# Designing a minibinder against excisionase

The target is excisionase from Pseudomonadota.

Target sequence: MKWVRLDKYCEISGDTKQAVYFRRKTFLWKEGVQLRKDPQNRLWVNLEEVENWLQQKAPENSPGESASAR

Starting binder sequence: NLPRPPGGYTAAEKFEAIAGKAMLWLPEFGQLERAFDRAKRRGESEEVLAAIEKQMDDVDDRNDRETAELVAQLNAAN

Here is the predicted structure of the unmutated complex.
């Protein structure tokens, strides 16, 4: 399990802070799963959970794949 | 205020309203993100970078508050 600051995540992945915050606001990413605010209100991203999320299918369920994000 | 459909709003309709409200935030947040990126490339201090990040957090918090108000309105219509 690997947590990195949002800025570092964007640097290594090419993602944007805007996209990450949008996913948080729309509940595509959940607090404590793909992202988390620390006690000083700084945002951290879990690289392992982002990878699991990327492997999920579109919001409509696939019969064989929906439960086993890596 | 949104029109009130018979039987109130579904979860999907509430989610779409939340997403729409979040989209209104994008230009202001994006401007701050570009400012952060420029400051980082120029080697500005951590204090400068933290101040920009705080402004981004403040914009996000304001949008979250406005979204919570919208959600409360949608729930009251049910």
């Amino acid at each position: 399990m690997k947590w990195v600051r949002l800025d570092k995540y964007c640097e290594i992945s090419g993602d944007t802070k805007q996209a990450v915050y949008f996913r948080r606001k729309t509940f595509l990413w959940k607090e404590g799963v793909q992202l988390r605010k620390d006690p000083q209100n700084r945002l951290w991203v879990n690289l392992e959970e982002v990878e699991n999320w990327l492997q999920q299918k579109a919001p409509e369920n696939s019969p064989g794949e929906s439960a086993s994000a890596r | 205020n949104l029109p009130r459909p018979p039987g109130g709003y579904t979860a999907a309709e509430k989610f779409e309203a939340i997403a729409g409200k979040a989209m209104l935030w994008l230009p202001e947040f994006g401007q701050l993100e570009r400012a952060f990126d420029r400051a980082k490339r120029r080697g500005e201090s951590e204090e400068v970078l933290a101040a920009i990040e705080k402004q981004m957090d403040d914009v996000d918090d304001r949008n979250d508050r406005e979204t919570a108000e919208l959600v409360a309105q949608l729930n009251a219509a049910n």

All structures and binding outcomes here are computed predictions, and none is measured.

## Binder acids and target bases

Mutant 1. How does the starting binder respond to A19K in helix 1 together with D60E in helix 2?

Result: It scores about the same, so the start remains the working design. Binder Lys19 rests against target Phe22, which alanine only grazes. Binder Glu60 keeps the salt bridge to target Arg24 and reaches Lys37, but gives up aspartate's contacts with Tyr21 and Lys25. Elsewhere, packing grows around target Phe22, Phe27 and Leu28 and thins around Lys17 and Gln18. These gains and losses may cancel.

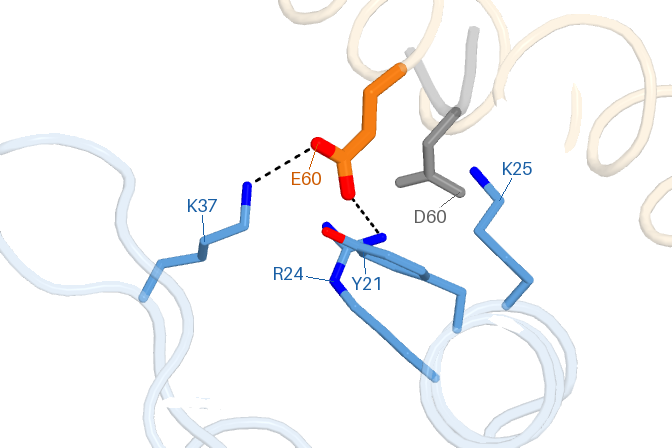
D60E beside target Tyr21, Arg24, Lys25 and Lys37, with the old side chain gray, the new one orange and target residues blue. Throughout, dashed lines are the polar contacts of just the one model drawn; the discussion ignores those that don't recur across predictions.

Mutant 2. What does D64R, a charge reversal in helix 2, do?

Result: The swap is expected to hurt. Binder Asp64 forms salt bridges with target Arg24 and Lys25, and with arginine there the binder cannot be placed reliably. The likely cause is that a positive side chain now faces a positive patch, turning attraction into repulsion.

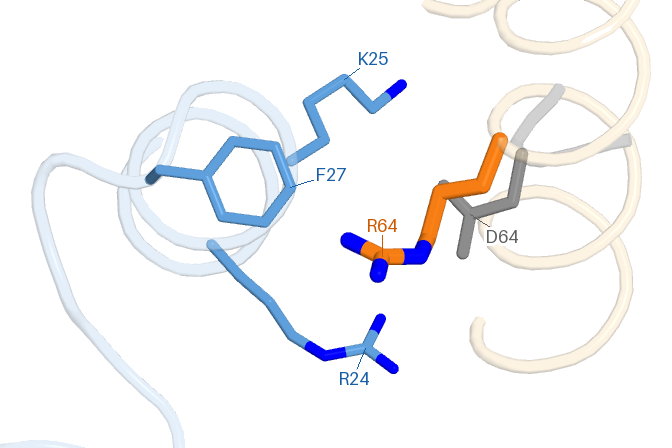
D64R with target Arg24, Lys25 and Phe27.

Mutant 3. How does A19L in helix 1 fare alongside E53S in helix 2?

Result: The pair scores below the working design. Beforehand, binder Ala19 just brushes target Phe22, and binder Glu53 forms a salt bridge with target Arg5. The mutant has no dependable modelled position. Short, neutral serine cannot make that bridge, which may explain the drop, although the bulkier leucine could also contribute.

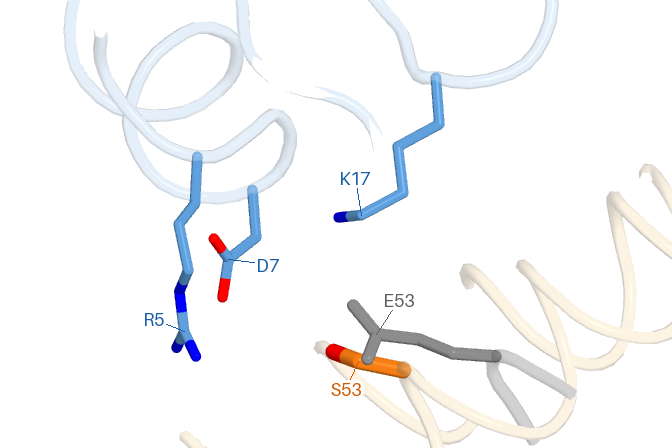
E53S with target Arg5, Asp7 and Lys17.

## Helix 1 opposite target Lys17, Gln18 and Tyr21

Mutant 4. What follows when E33Y puts a ring in place of a helix 1 acid?

Result: This mutant is far inferior by the score. Binder Glu33 lies against target Thr16 and Lys17 and hydrogen bonds to the backbone of Lys17 and Gln18. A carboxylate suits the exposed backbone amides at the start of a helix. Tyrosine probably cannot fill that polar role, and the complex becomes uncertain.

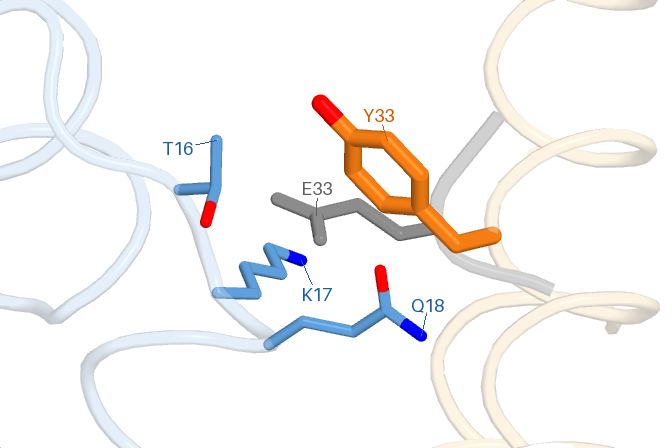
E33Y with target Thr16, Lys17 and Gln18.

Mutant 5. What comes of F29Y, which adds a hydroxyl to a helix 1 ring?

Result: It scores far above the start and becomes the working design. Binder Phe29 touches target Lys17, Gln18 and Tyr21, whereas Tyr29 keeps only Tyr21. Binder Leu26 lets go of target Gln18, and binder Glu33 loses its hydrogen bond to the target's Lys17 backbone. In exchange, binder Phe15 gains target Phe22 and Leu28, and binder Ala19 settles onto that same Phe22.

The hydroxyl shows no hydrogen bond to the target, so the benefit may come from a shift of helix 1 toward the target's hydrophobic patch.

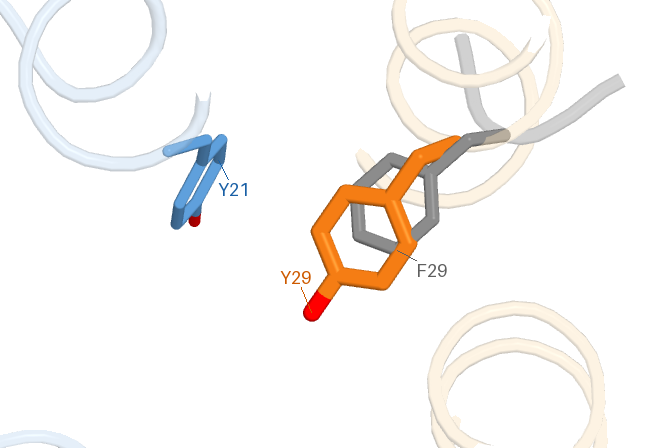
F29Y with target Tyr21, the old binder laid onto the new pose.

Mutant 6. One helical turn away, what is the effect of W25F?

Result: The swap is expected to hurt greatly. Binder Trp25 lies against target Tyr21 and Lys25, while the phenylalanine version yields no trustworthy placement. The broad indole can plausibly cover both an aromatic ring and the hydrocarbon stem of a lysine, a span that the smaller ring may not manage.

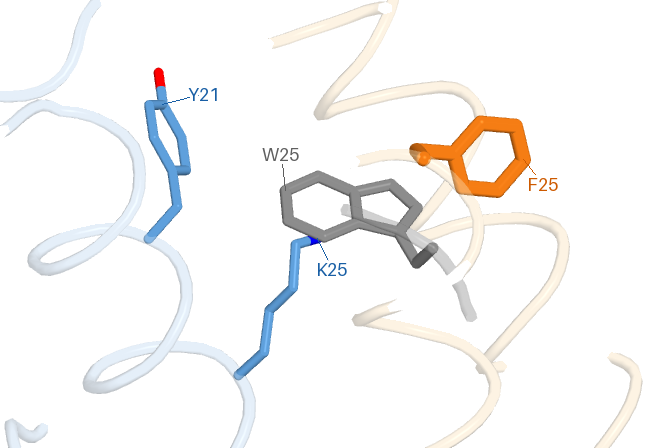
W25F with target Tyr21 and Lys25.

## Around target Phe22, Phe27 and Leu28

Mutant 7. Where do F15A in helix 1 and D60F in helix 2 leave the design?

Result: It scores far below the working design. There, binder Phe15 nestles against target Phe22, Thr26 and Leu28. Binder Asp60 forms salt bridges with target Arg24, Lys25 and Lys37, and its backbone hydrogen bonds to Lys25. The mutant cannot be positioned with confidence. It removes both a hydrophobic anchor and a complementary charge, so either swap could be responsible.

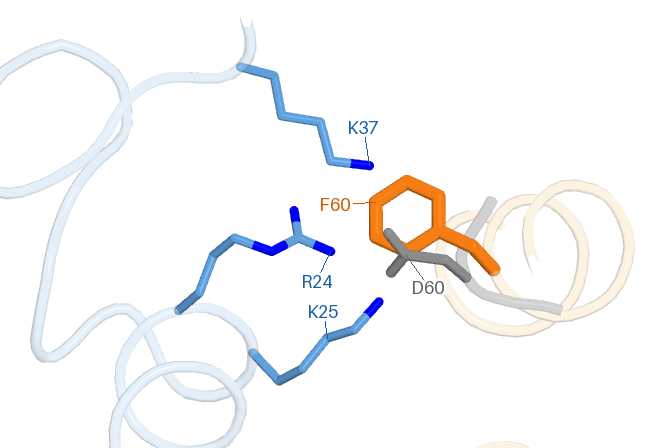
D60F with target Arg24, Lys25 and Lys37, the mutant laid onto the earlier design's pose.

Mutant 8. How does F15M perform on its own?

Result: Methionine is inferior by the score. Binder Met15 keeps target Thr26 but loses Phe22 and Leu28. Because this swap stands alone, it suggests that hydrophobic character is not enough here, and that a flat, rigid ring fits the patch better than a flexible chain.

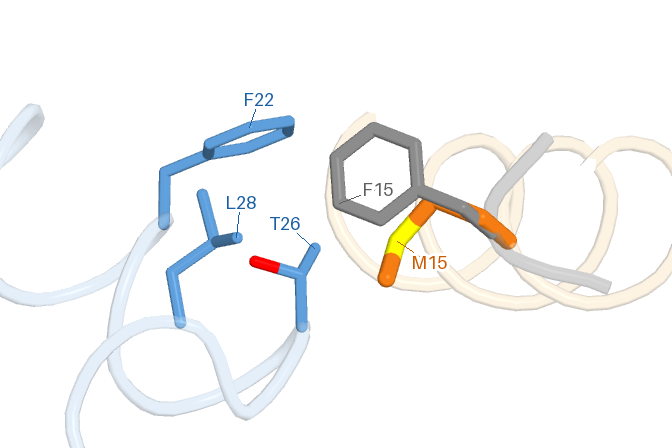
F15M with target Phe22, Thr26 and Leu28.

Mutant 9. What about F15S combined with D57E in helix 2?

Result: Together they are expected to hurt. Binder Ser15 makes no lasting contact with the patch that phenylalanine covers. Binder Glu57 still touches target Asn41 but lacks the hydrogen bond that Asp57 makes to it. Losing the ring probably matters, given F15M, though the missing bond may add to the cost.

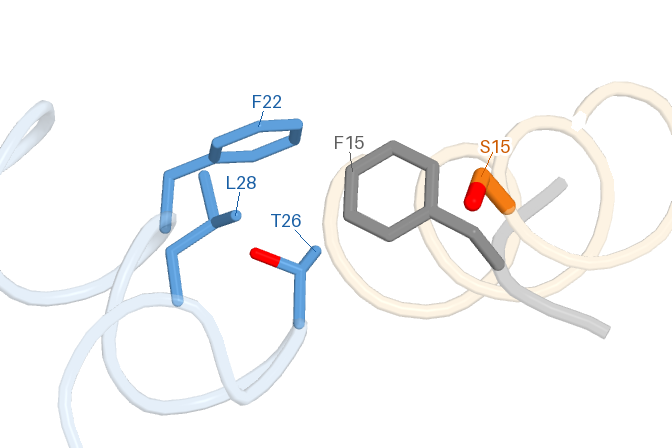
F15S with target Phe22, Thr26 and Leu28.

Mutant 10. How does V71Y, toward the end of helix 2, compare?

Result: It scores below the working design. Binder Val71 only skims target Phe27, and the larger tyrosine finds no consistent partner on the target. So little contact changes that the interface does not really explain the decline.

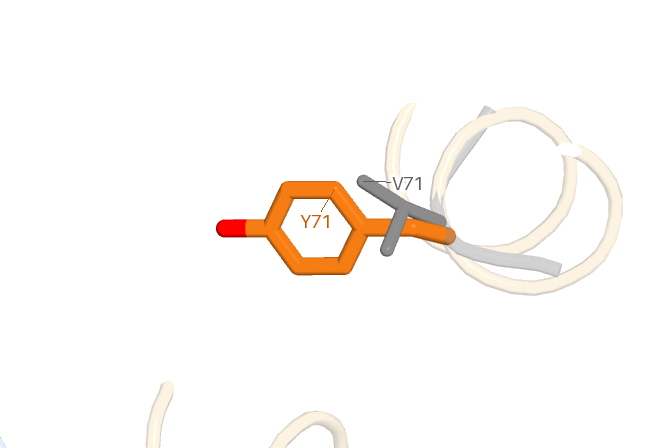
V71Y with the old binder laid onto the new pose and no target residue close enough to draw.

## The middle of the interface

Mutant 11. What happens with the neighbouring helix 1 swaps W25K and L26Y?

Result: The score marks this mutant as far inferior. Binder Trp25 covers target Tyr21 and Lys25, and binder Leu26 covers target Tyr21 and Phe22. Neither replacement holds a stable contact, and the binder sits differently on the target. The new lysine may be repelled by target Lys25, and tyrosine may be too large for leucine's space, but their effects cannot be separated.

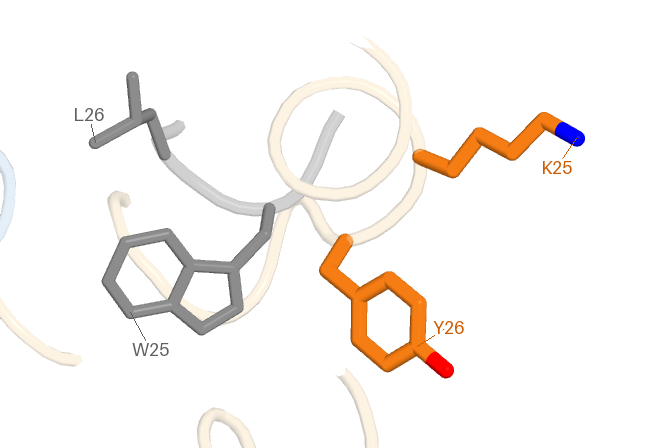
L26Y and W25K with the old binder laid onto the new pose and no target residue close enough to draw.

Mutant 12. What do D60K and N63Y do in helix 2?

Result: They are expected to hurt severely, and no reliable complex emerges. In the working design, binder Asp60 pairs with target Arg24, Lys25 and Lys37, while binder Asn63 touches and hydrogen bonds to that same Lys25. A lysine facing this positive cluster is a likely source of repulsion, and tyrosine may also crowd it.

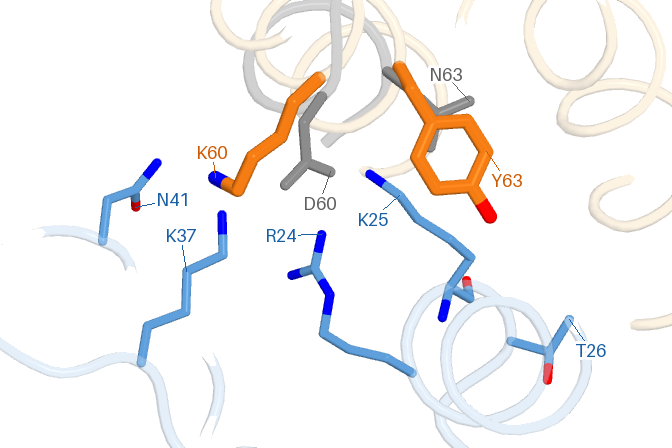
N63Y and D60K with target Arg24, Lys25, Thr26, Lys37 and Asn41, the mutant laid onto the earlier design's pose.

Mutant 13. How does helix 1 respond to L26V with E33F?

Result: The mutant scores far below the working design, and its placement is uncertain. Before the swaps, binder Leu26 meets target Tyr21 and Phe22, and binder Glu33 touches and hydrogen bonds to target Tyr21. Valine has less reach, and phenylalanine cannot make that bond. The outcome echoes E33Y, though valine may share the blame.

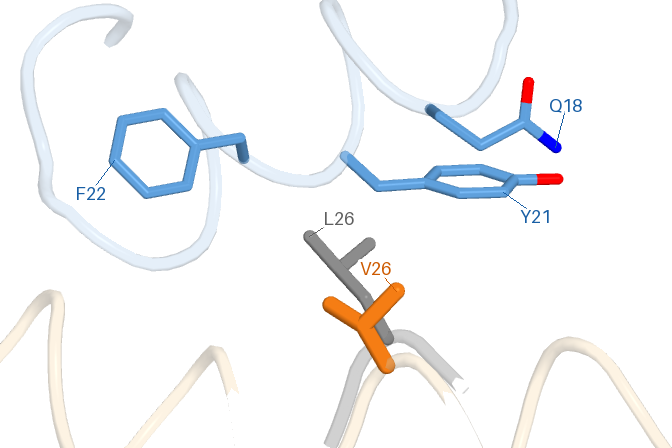
L26V with target Gln18, Tyr21 and Phe22, the mutant laid onto the earlier design's pose.

## Target Asn41 and the aromatic face

Mutant 14. What is the outcome of A17Y in helix 1 with D57N in helix 2?

Result: The pair is superior by the score, and both swaps join F29Y in the working design. Binder position 17 has no persistent target contact as either alanine or tyrosine. Binder Asn57 keeps the hydrogen bond to target Asn41 while shedding aspartate's charge and its packing there. A neutral amide is a reasonable partner for another amide, but the contacts do not explain the gain or show which swap provides it.

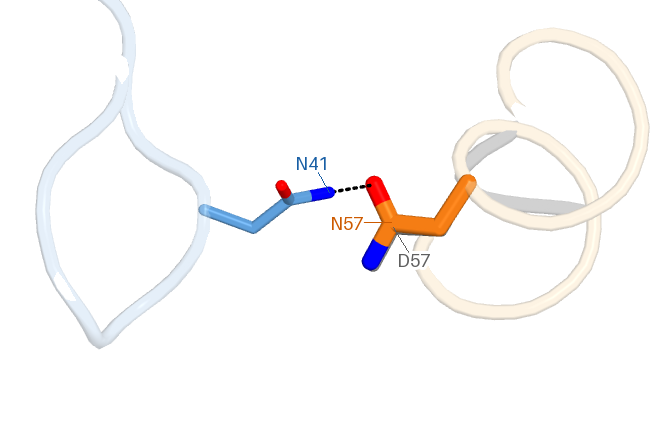
D57N with target Asn41.

Mutant 15. How do A22Y in helix 1 and N57V in helix 2 fare?

Result: They score below the new working design. Binder Ala22 touches only target Phe22, whereas Tyr22 also reaches target Tyr21 and Lys25 and hydrogen bonds to the Gln18 backbone. Binder Asp61 gains a salt bridge to target Lys37.

However, binder Ala19 and Met23 lose target Phe22, binder Leu26 loses target Tyr21, and binder Val57 touches target Asn41 without a hydrogen bond. The large ring may prop its neighbours away from the target, or the lost bond may be the main cost.

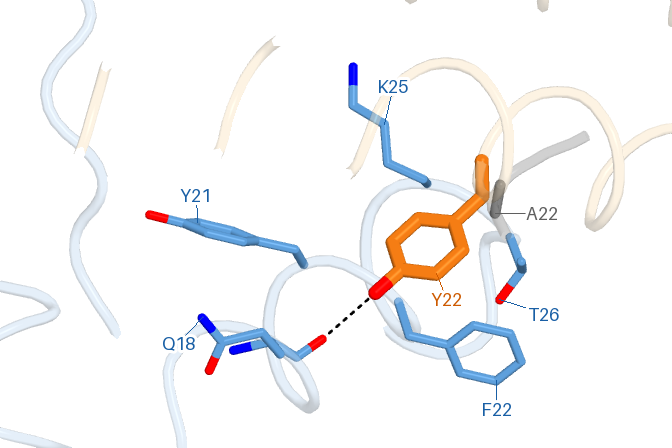
A22Y with target Gln18, Tyr21, Phe22, Lys25 and Thr26.

Mutant 16. What results from L26M in helix 1 with N63E in helix 2?

Result: This combination is far inferior by the score. Binder Met26 retains leucine's contacts with target Tyr21 and Phe22 and adds Gln18. Binder Glu63 trades asparagine's hydrogen bond to target Lys25 for a salt bridge and hydrogen bonds to Tyr21. Yet binder Trp25 loses both of those target residues, and binder Glu33 loses its salt bridge to target Lys17. Displacing the tryptophan plausibly outweighs the new contacts, although neither swap is tested alone.

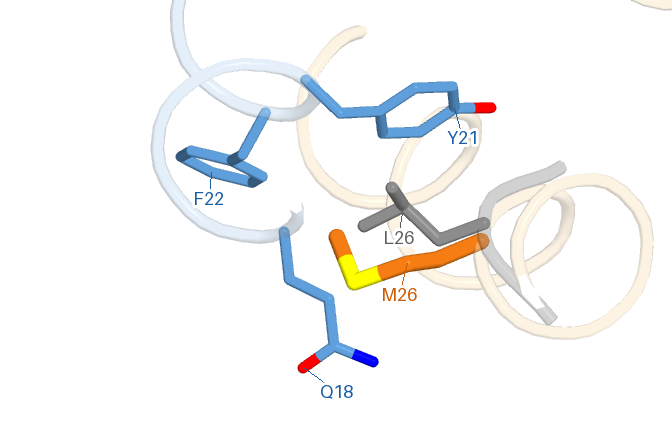
L26M with target Gln18, Tyr21 and Phe22.

## The whole interface

The best design overall is mutant 14, carrying A17Y, F29Y and D57N. It scores far above the start, and its interface is predicted with confidence.

Final binder sequence: NLPRPPGGYTAAEKFEYIAGKAMLWLPEYGQLERAFDRAKRRGESEEVLAAIEKQMNDVDDRNDRETAELVAQLNAAN

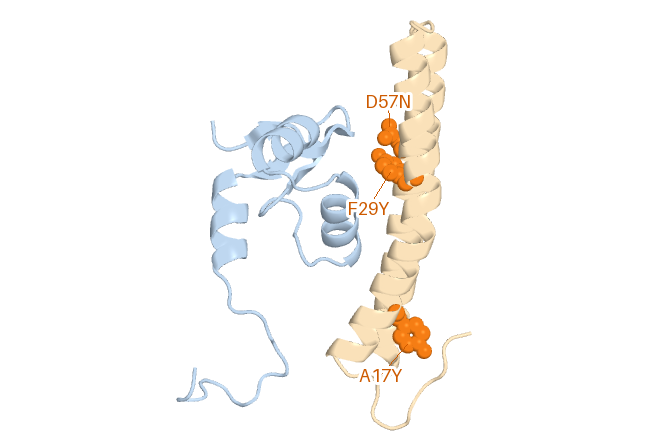
The final complex, with the target pale blue, the binder pale orange and the side chains that differ from the start as orange spheres.

On binder helix 1, the predictions favor a closely fitted hydrophobic face. Phe15 covers target Phe22, Thr26 and Leu28, and Trp25 spans target Tyr21 and Lys25. Binder Ala19, Ala22, Met23 and Leu26 surround target Phe22. Tyrosine is strongly preferred to phenylalanine at position 29, while binder Glu33 supplies polar contacts to target Lys17 and Tyr21.

On binder helix 2, they favor acids at positions 60 and 64 facing the target's cluster of Arg24, Lys25 and Lys37. The best design also pairs binder Glu53 with target Arg42, and uses asparagines at 57 and 63 to hydrogen bond to target Asn41 and Lys25, respectively. Of these positions, only 64 is tested alone.

The predictions argue against positive charge opposite the basic cluster, smaller side chains at binder positions 15 and 25, aromatic rings at 33, and swaps that add contacts by displacing established ones.